# Substitutions in a minibinder against Caudoviricetes dTMP kinase

Target, dTMP kinase from Caudoviricetes: MIQKQPNYILVEGPDGSGKTTAATALAEILQKRRKNVVRMREPGGTPIAEHLRSVILGTDYLRLSESEEITPLAEMFMLLAARTQSMACVKRLIEAQPDTFVIADRGFPSTFAYQVCDSQTEQVYENTWQMLAPQSRLSILLDVSYDVSCERRKQREGFADRIEQRLTEEKFNEMRNRYTQVPGGYDLVINTDNLSVSDVTRQILGYIFNESQPVRTSNA

Starting minibinder: MRPSILSYAESVAERMEASGGRGTAEDRELFFFALSSLLMQGFDDFADEIEALYKFLSEEERRILLSQ

Co-folded model of the target and the binder:
Amino acid sequence: MIQKQPNYILVEGPDGSGKTTAATALAEILQKRRKNVVRMREPGGTPIAEHLRSVILGTDYLRLSESEEITPLAEMFMLLAARTQSMACVKRLIEAQPDTFVIADRGFPSTFAYQVCDSQTEQVYENTWQMLAPQSRLSILLDVSYDVSCERRKQREGFADRIEQRLTEEKFNEMRNRYTQVPGGYDLVINTDNLSVSDVTRQILGYIFNESQPVRTSNA
Amino acid sequence: MRPSILSYAESVAERMEASGGRGTAEDRELFFFALSSLLMQGFDDFADEIEALYKFLSEEERRILLSQ
Repeated sequence: MIQKQPNYILVEGPDGSGKTTAATALAEILQKRRKNVVRMREPGGTPIAEHLRSVILGTDYLRLSESEEITPLAEMFMLLAARTQSMACVKRLIEAQPDTFVIADRGFPSTFAYQVCDSQTEQVYENTWQMLAPQSRLSILLDVSYDVSCERRKQREGFADRIEQRLTEEKFNEMRNRYTQVPGGYDLVINTDNLSVSDVTRQILGYIFNESQPVRTSNA
Repeated sequence: MRPSILSYAESVAERMEASGGRGTAEDRELFFFALSSLLMQGFDDFADEIEALYKFLSEEERRILLSQ
């Protein structure tokens, strides 16, 4: 049972999973139900968290070929610092507006999928996630196959960033596998390959509002 | 339909203005977070209303948030 942050909703998944679209649709429906909805900038949302974001993003491989690289462990600590700073602000927001829905697009599972790469980073993640990860009302993994991800990313308005364009099928599947192995798991896992945004959003809303919904482990 | 987080940000800004200064530290943090959320979401139909909120940011806050 959520004690301090009852309406924190985490949406996770690889690029092309429909994560941002589903989070946007969910926010719109909650707003139509007259809920106060905040989408969480990751990393970011406070002045300190935005500064840490600038350091992390300023080490973009394409811009810093002659510059110091950030080690995976240092990157993990900066993300953890930024997240703890932002969550302090979120707690104050919820205290002021108790029924506020906070929709986070990425969180600790992304840190596991992207930043855990050896025994040291794994140990840091394991020692910190239970203490630092916010209690969520709902944690959701939106899963997607490589081929569908590629198709959705090609159809997206604007150009994919250069990192996304270099994502091989092998690297994508490796990251996708790490998402499924996240400690603590998820409340809801939805493969979006053959689902519309409306289908995905309906399942999420059913869970949030305790509406009748299919058993997640249906006879497949 | 108007985003509820925009109305919330406007209400916090009104509280800050009514205080005769920059408001409390808590209000400034809440305002910054709400505006950050609005910018992340875009809301093209409300761009003018969102831009009108920029005047409630300090010079440093503007540099941090708007120079992304």

All structures and outcomes here were predicted by a model, and none was measured.

## S4Q+I5V+M40I

S4Q+I5V+M40I was flagged as a rise in predicted affinity over the start and became the running best. In binder helix 2, I40 lay against target R39, M40 and R41, as the methionine had, but with a stiffer, branched side chain that may cost less to immobilize. In helix 1, Q4 rested on target N36, giving up serine's hydrogen bonds to the K35 and V37 backbone, while V5 traded contact with target V38 for a backbone hydrogen bond to N36. No single substitution could be credited.

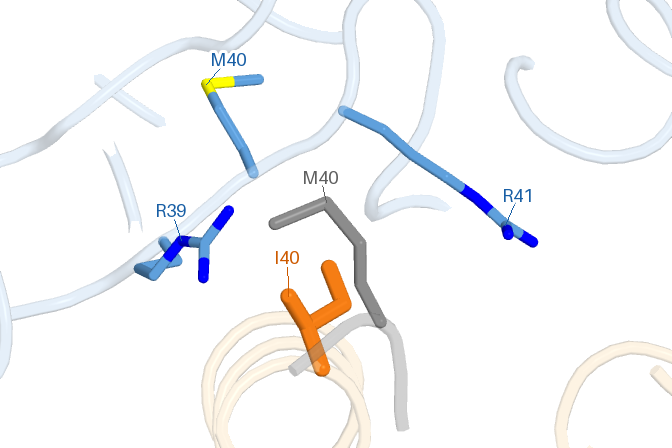
M40I beside target R39, M40 and R41, with the old side chain gray, the new one orange and target residues blue. Only one of the repeated predictions is pictured each time, with dashes for its possible hydrogen bonds; the text goes by what most predictions agree on, which may be fewer bonds.

## Q4F+E61V

After Q4F+E61V, the binder showed a large predicted loss in affinity relative to the running best. Binder Q4 had rested on target N36, and E61 in helix 4 had only grazed target P47. The variant could not be placed reliably, so there were no new contacts to interpret. A bulky ring may suit the polar surroundings of position 4 poorly, but either substitution could have been responsible. Both were dropped.

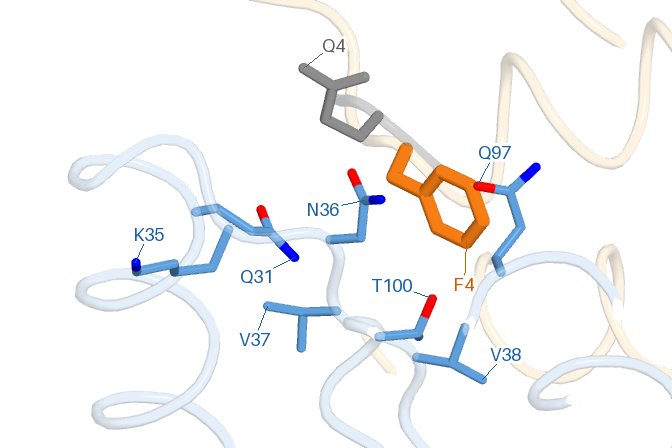
Q4F, with target residues including Q31, N36 and Q97.

## Q4S+S36T

For the Q4S+S36T variant, the interface was predicted to bind better, and both substitutions were kept. The restored binder S4 hydrogen-bonded to target Q31 and the V37 backbone, although V5 lost its bond to target N36. In helix 2, S36 had hardly reached target G45 and E50, whereas T36 settled against G45. Glycine leaves backbone exposed, which threonine's extra methyl can cover, though the gain could have come from either site.

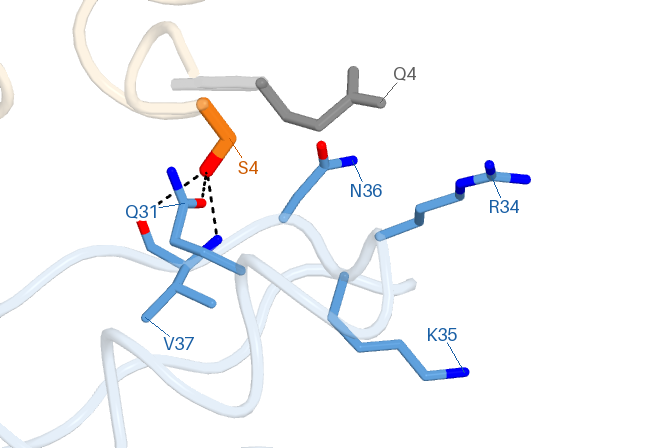
Q4S near target Q31, K35, N36 and V37.

## E29M

The bottom line on E29M was improved predicted binding, and it was carried forward. Binder E29 in helix 2 had touched target C89 and formed a salt bridge with R92. M29 kept the C89 contact and added target T46, while binder E26 took over the bridge. The likely benefit was extra nonpolar packing without leaving the arginine unpaired. Binder S4 also swapped its bonds to target Q31 and V37 for one to Q97.

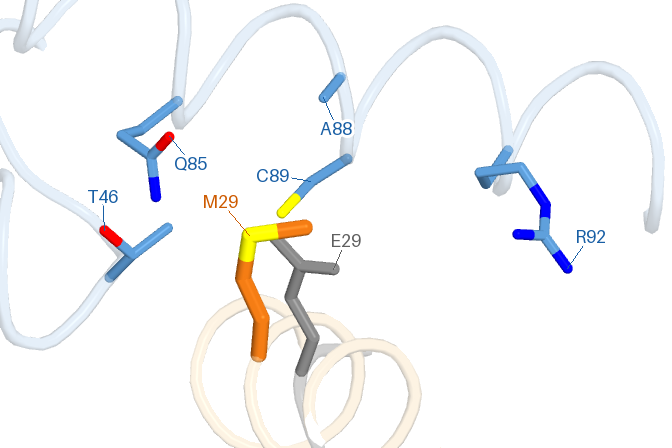
E29M among target T46, C89 and R92.

## S11R+M29R+S37N+F43N

The S11R+M29R+S37N+F43N change seemed to hurt predicted binding and was discarded. Binder R29 still touched target T46 and C89, but brought a charge where methionine had been neutral. R11 in helix 1 only brushed target Q97, and the loop residue N43 largely lost phenylalanine's contact with target Q31. N37 kept a hydrogen bond to the target R39 backbone and added packing on V38 and R39. Meanwhile, binder F33 and I40 both lost target M40. Poorer hydrophobic packing was a plausible cause, though not traceable to one substitution.

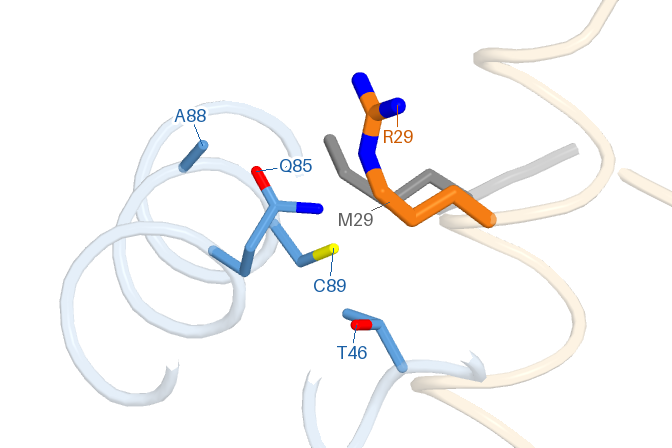
M29R with target T46, Q85, A88 and C89.

## G42K

By the model's account, G42K likely diminished binding sharply, so the glycine stayed. Neither residue at this binder loop position made steady target contact, yet the pose shifted. Binder F33 and I40 lost target M40, while P3 and S7 picked up target Q97. Glycine can adopt backbone angles that are costly for other residues, so the loop after helix 2 may have needed it to position the binding face.

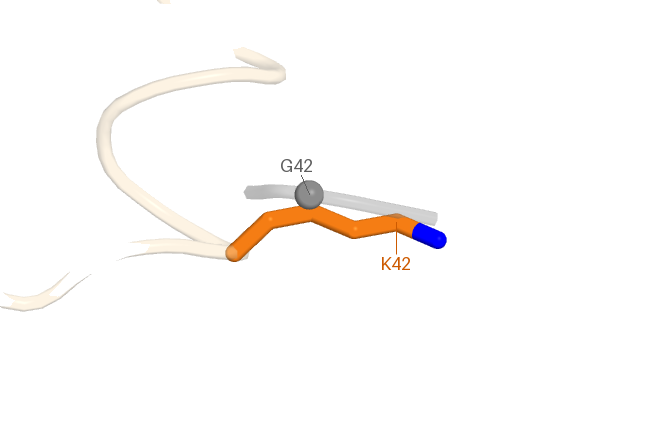
G42K in the binder loop, with no target residue close enough to draw.

## L30I+F32L

Predicted affinity was flagged as far down for L30I+F32L, and neither was kept. In binder helix 2, F32 had covered target G45, T46, P47 and E50, whereas L32 reached only P47. I30 held on to target R92 but lost leucine's contact with C89, and the salt bridge from binder E26 to R92 disappeared. Both replacements were still hydrophobic, which suggested that shape and reach mattered here.

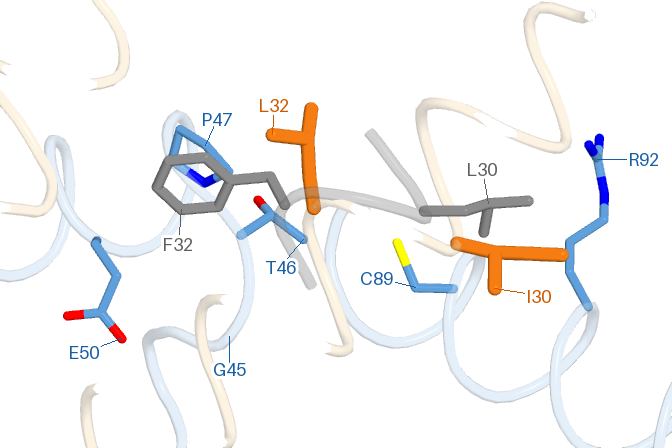
F32L and L30I against target G45, T46, P47, E50, C89 and R92.

## S11A+F32Y+F46Y+E51R

After S11A+F32Y+F46Y+E51R, the binder showed a computed gain in affinity over the running best, and all four were adopted. Binder Y32 kept an aromatic ring on target G45, T46 and P47, though it lost E50, and M1 gained target R34. Binder positions 11 (helix 1), 46 (a loop) and 51 (helix 3) had no steady target contact before or after. Alanine may have stabilized its helix, but the contacts did not clearly explain the gain.

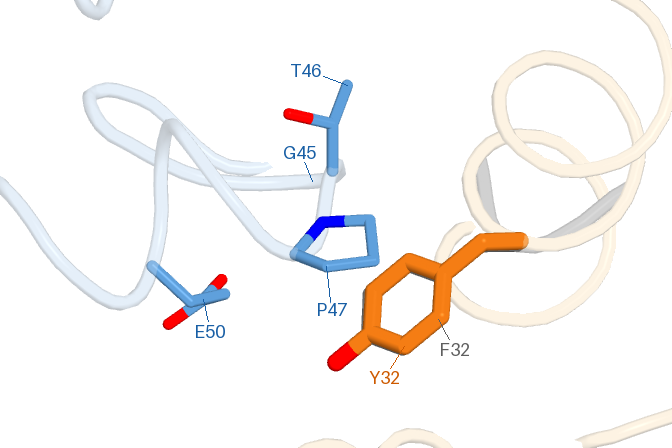
F32Y beside target G45, T46, P47 and E50.

## Y32M

For the Y32M variant, modelled binding was about the same as for the running best, which kept its tyrosine. Binder M32 retained target P47 but lost G45 and T46, while Q68 gained a hydrogen bond to target E50. That bond may have compensated, or P47 may have been the contact that mattered most. Either way, a ring did not appear essential here.

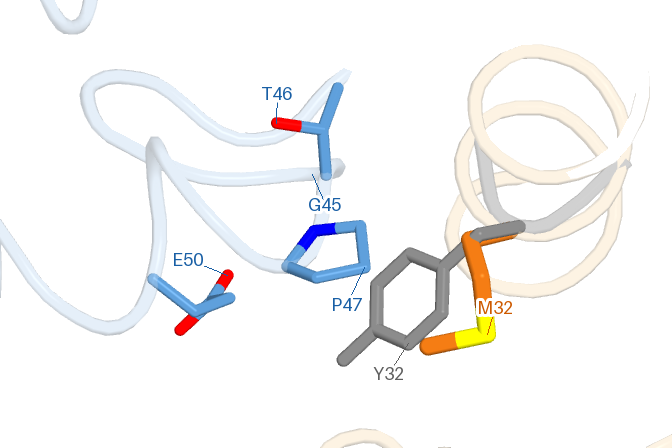
Y32M with target G45, T46, P47 and E50.

## S4A+Y8M+F33Y

The bottom line on S4A+Y8M+F33Y was much poorer predicted binding, and it was set aside. Binder A4 stayed on target N36 but lost the backbone hydrogen bond to Q97. Y8 in helix 1 had spanned target L93, A96 and Q97, while M8 touched only L93. Y33 occupied phenylalanine's site among target M40, G45, C89 and V90 and added S86, but lost a backbone hydrogen bond with G45. Burying a hydroxyl in that mostly nonpolar pocket may have been costly, as may the thinner packing of helix 1.

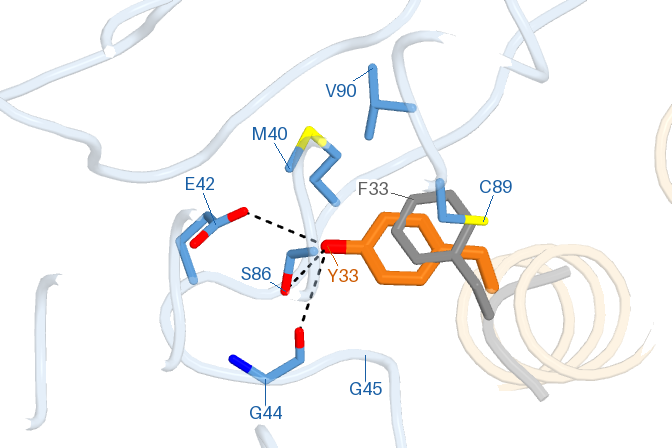
F33Y among target M40, G45, S86, C89 and V90.

## L30Y

The L30Y change seemed to hurt badly in the prediction, so leucine remained. Binder Y30 touched target C89 and R92, just as L30 had. Farther along helix 2, however, Q41 lost its packing on target V38 and its hydrogen bond to the R39 backbone. The larger ring may have kept the helix from seating evenly.

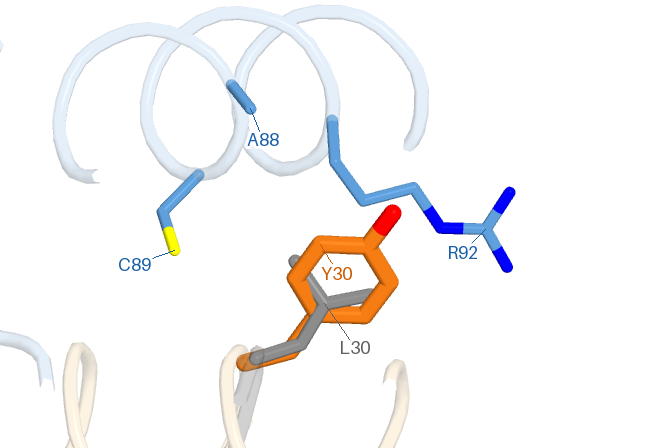
L30Y next to target A88, C89 and R92.

## I40D

According to the model, I40D likely weakened binding a great deal, and it was not retained. Binder I40 had lain across target R39, M40 and R41, while D40 scarcely reached R41. An acid looks attractive beside two arginines, but no salt bridge appeared. This patch seemed to reward nonpolar packing, which a short, strongly hydrated carboxylate supplies poorly.

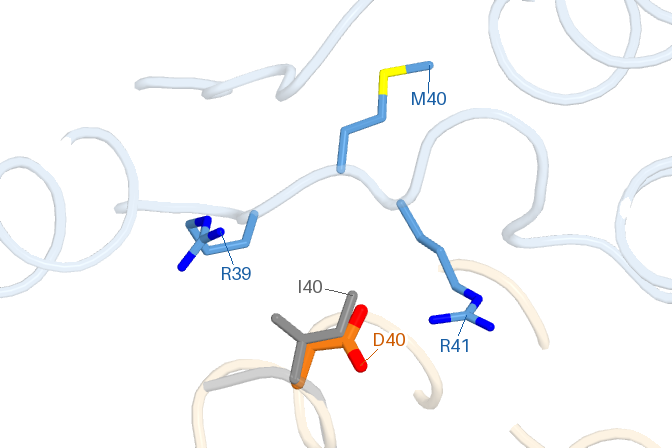
I40D facing target R39, M40 and R41.

## F33R

F33R was flagged as a steep drop in expected affinity and was discarded. Binder F33 had nestled among target M40, G45, C89 and V90, but with arginine the model found no dependable binding arrangement. The likely reason was the cost of putting a charge into a hydrophobic pocket while removing the ring that filled it.

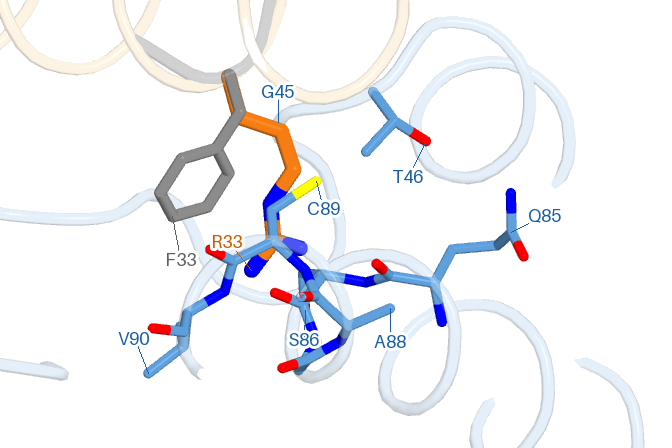
F33R laid onto the earlier design's pose, near target G45, S86, C89 and V90.

## I40Y

After I40Y, the binder showed a predicted loss in affinity relative to the running best, so isoleucine stayed. Binder Y40 still lay on target R39 and M40 and added a hydrogen bond to R39, but lost R41. The penalty was milder than with aspartate, consistent with a site that preferred a nonpolar side chain and fitted a compact one best.

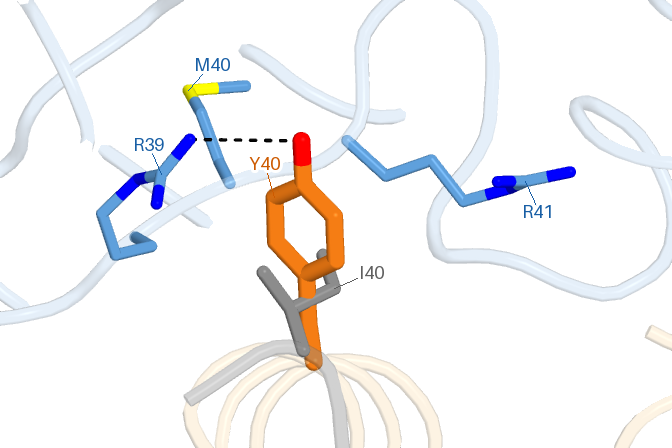
I40Y alongside target R39, M40 and R41.

## Q41S

For the Q41S variant, the interface was computed to bind better, making it the running best. Binder Q41 in helix 2 had touched target V38 and R39 and hydrogen-bonded to the V37 and R39 backbone. S41 kept only the R39 bond, and neighbouring S37 and I40 also gave up contacts. However, binder M1 gained target K35 and N36, and S4 bonded to target T100. The smaller side chain may have let the binder's N-terminus settle closer.

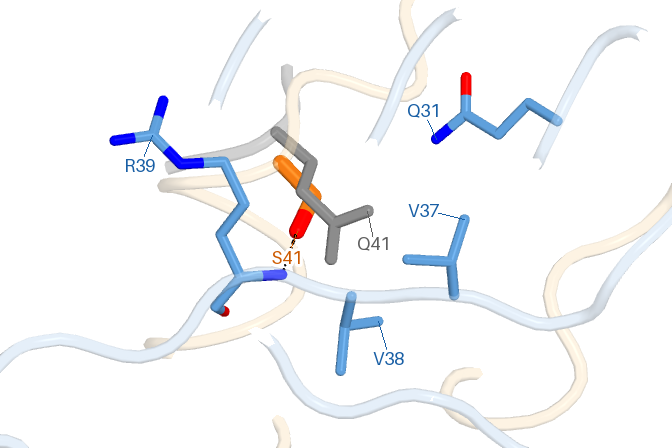
Q41S near target Q31, V37, V38 and R39.

## M29E+Y32F+S41M

The bottom line on M29E+Y32F+S41M was far poorer predicted binding, leaving the running best unchanged. Binder E29 kept target T46 and C89 and regained its salt bridge with R92, and F32 regained target E50. M41 touched target R39 but lost serine's hydrogen bond, and M1 let go of target K35 and N36. Reversing the favorable E29M and removing the hydroxyl at 41 could both have contributed, but their effects were not separated.

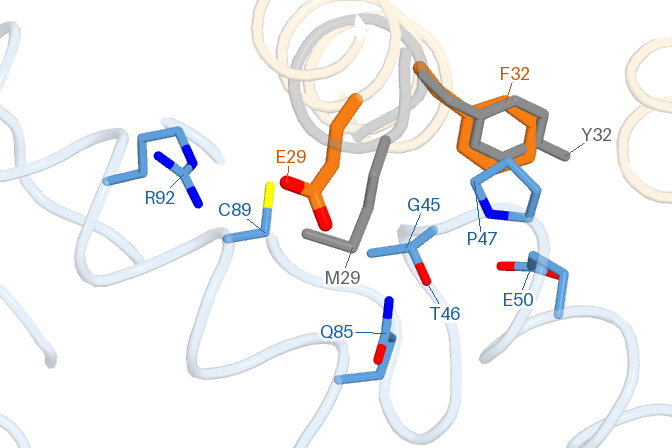
Y32F and M29E with target G45, T46, P47, E50, C89 and R92.

## The final design and what the target favored

The best design overall was the one that took up Q41S: MRPSVLSYAEAVAERMEASGGRGTAEDRMLFYFALTSLLISGFDDYADEIRALYKFLSEEERRILLSQ

It carried I5V+S11A+E29M+F32Y+S36T+M40I+Q41S+F46Y+E51R and was predicted to bind far better than the start, with a confidently modelled interface.

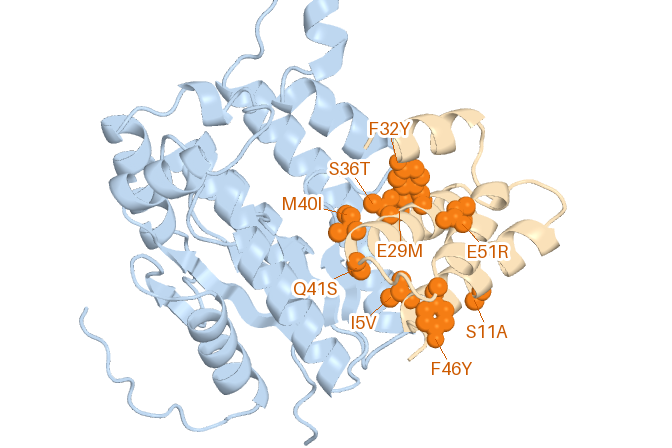
The final complex, with the target pale blue, the binder pale orange and side chains that differ from the start as orange spheres.

The predictions favored a largely hydrophobic face on binder helix 2, centred on F33 in the pocket formed by target M40, G45, C89, V90 and L93. Around it, they favored methionine at 29 and leucine at 30 against target C89, with E26 pairing with target R92. Tyrosine or methionine served at 32 over target P47, threonine at 36 covered G45, and compact isoleucine suited 40. At the edges, binder S4 and S41 supplied small hydrogen-bonding groups, while V5 and Y8 covered target L93 and I64 rested on target P47.

The predictions disfavored arginine at binder position 33, aspartate at 40, bulky tyrosine at 30 or 40, and lysine in place of the loop's G42, even though that glycine made no steady contact with the target.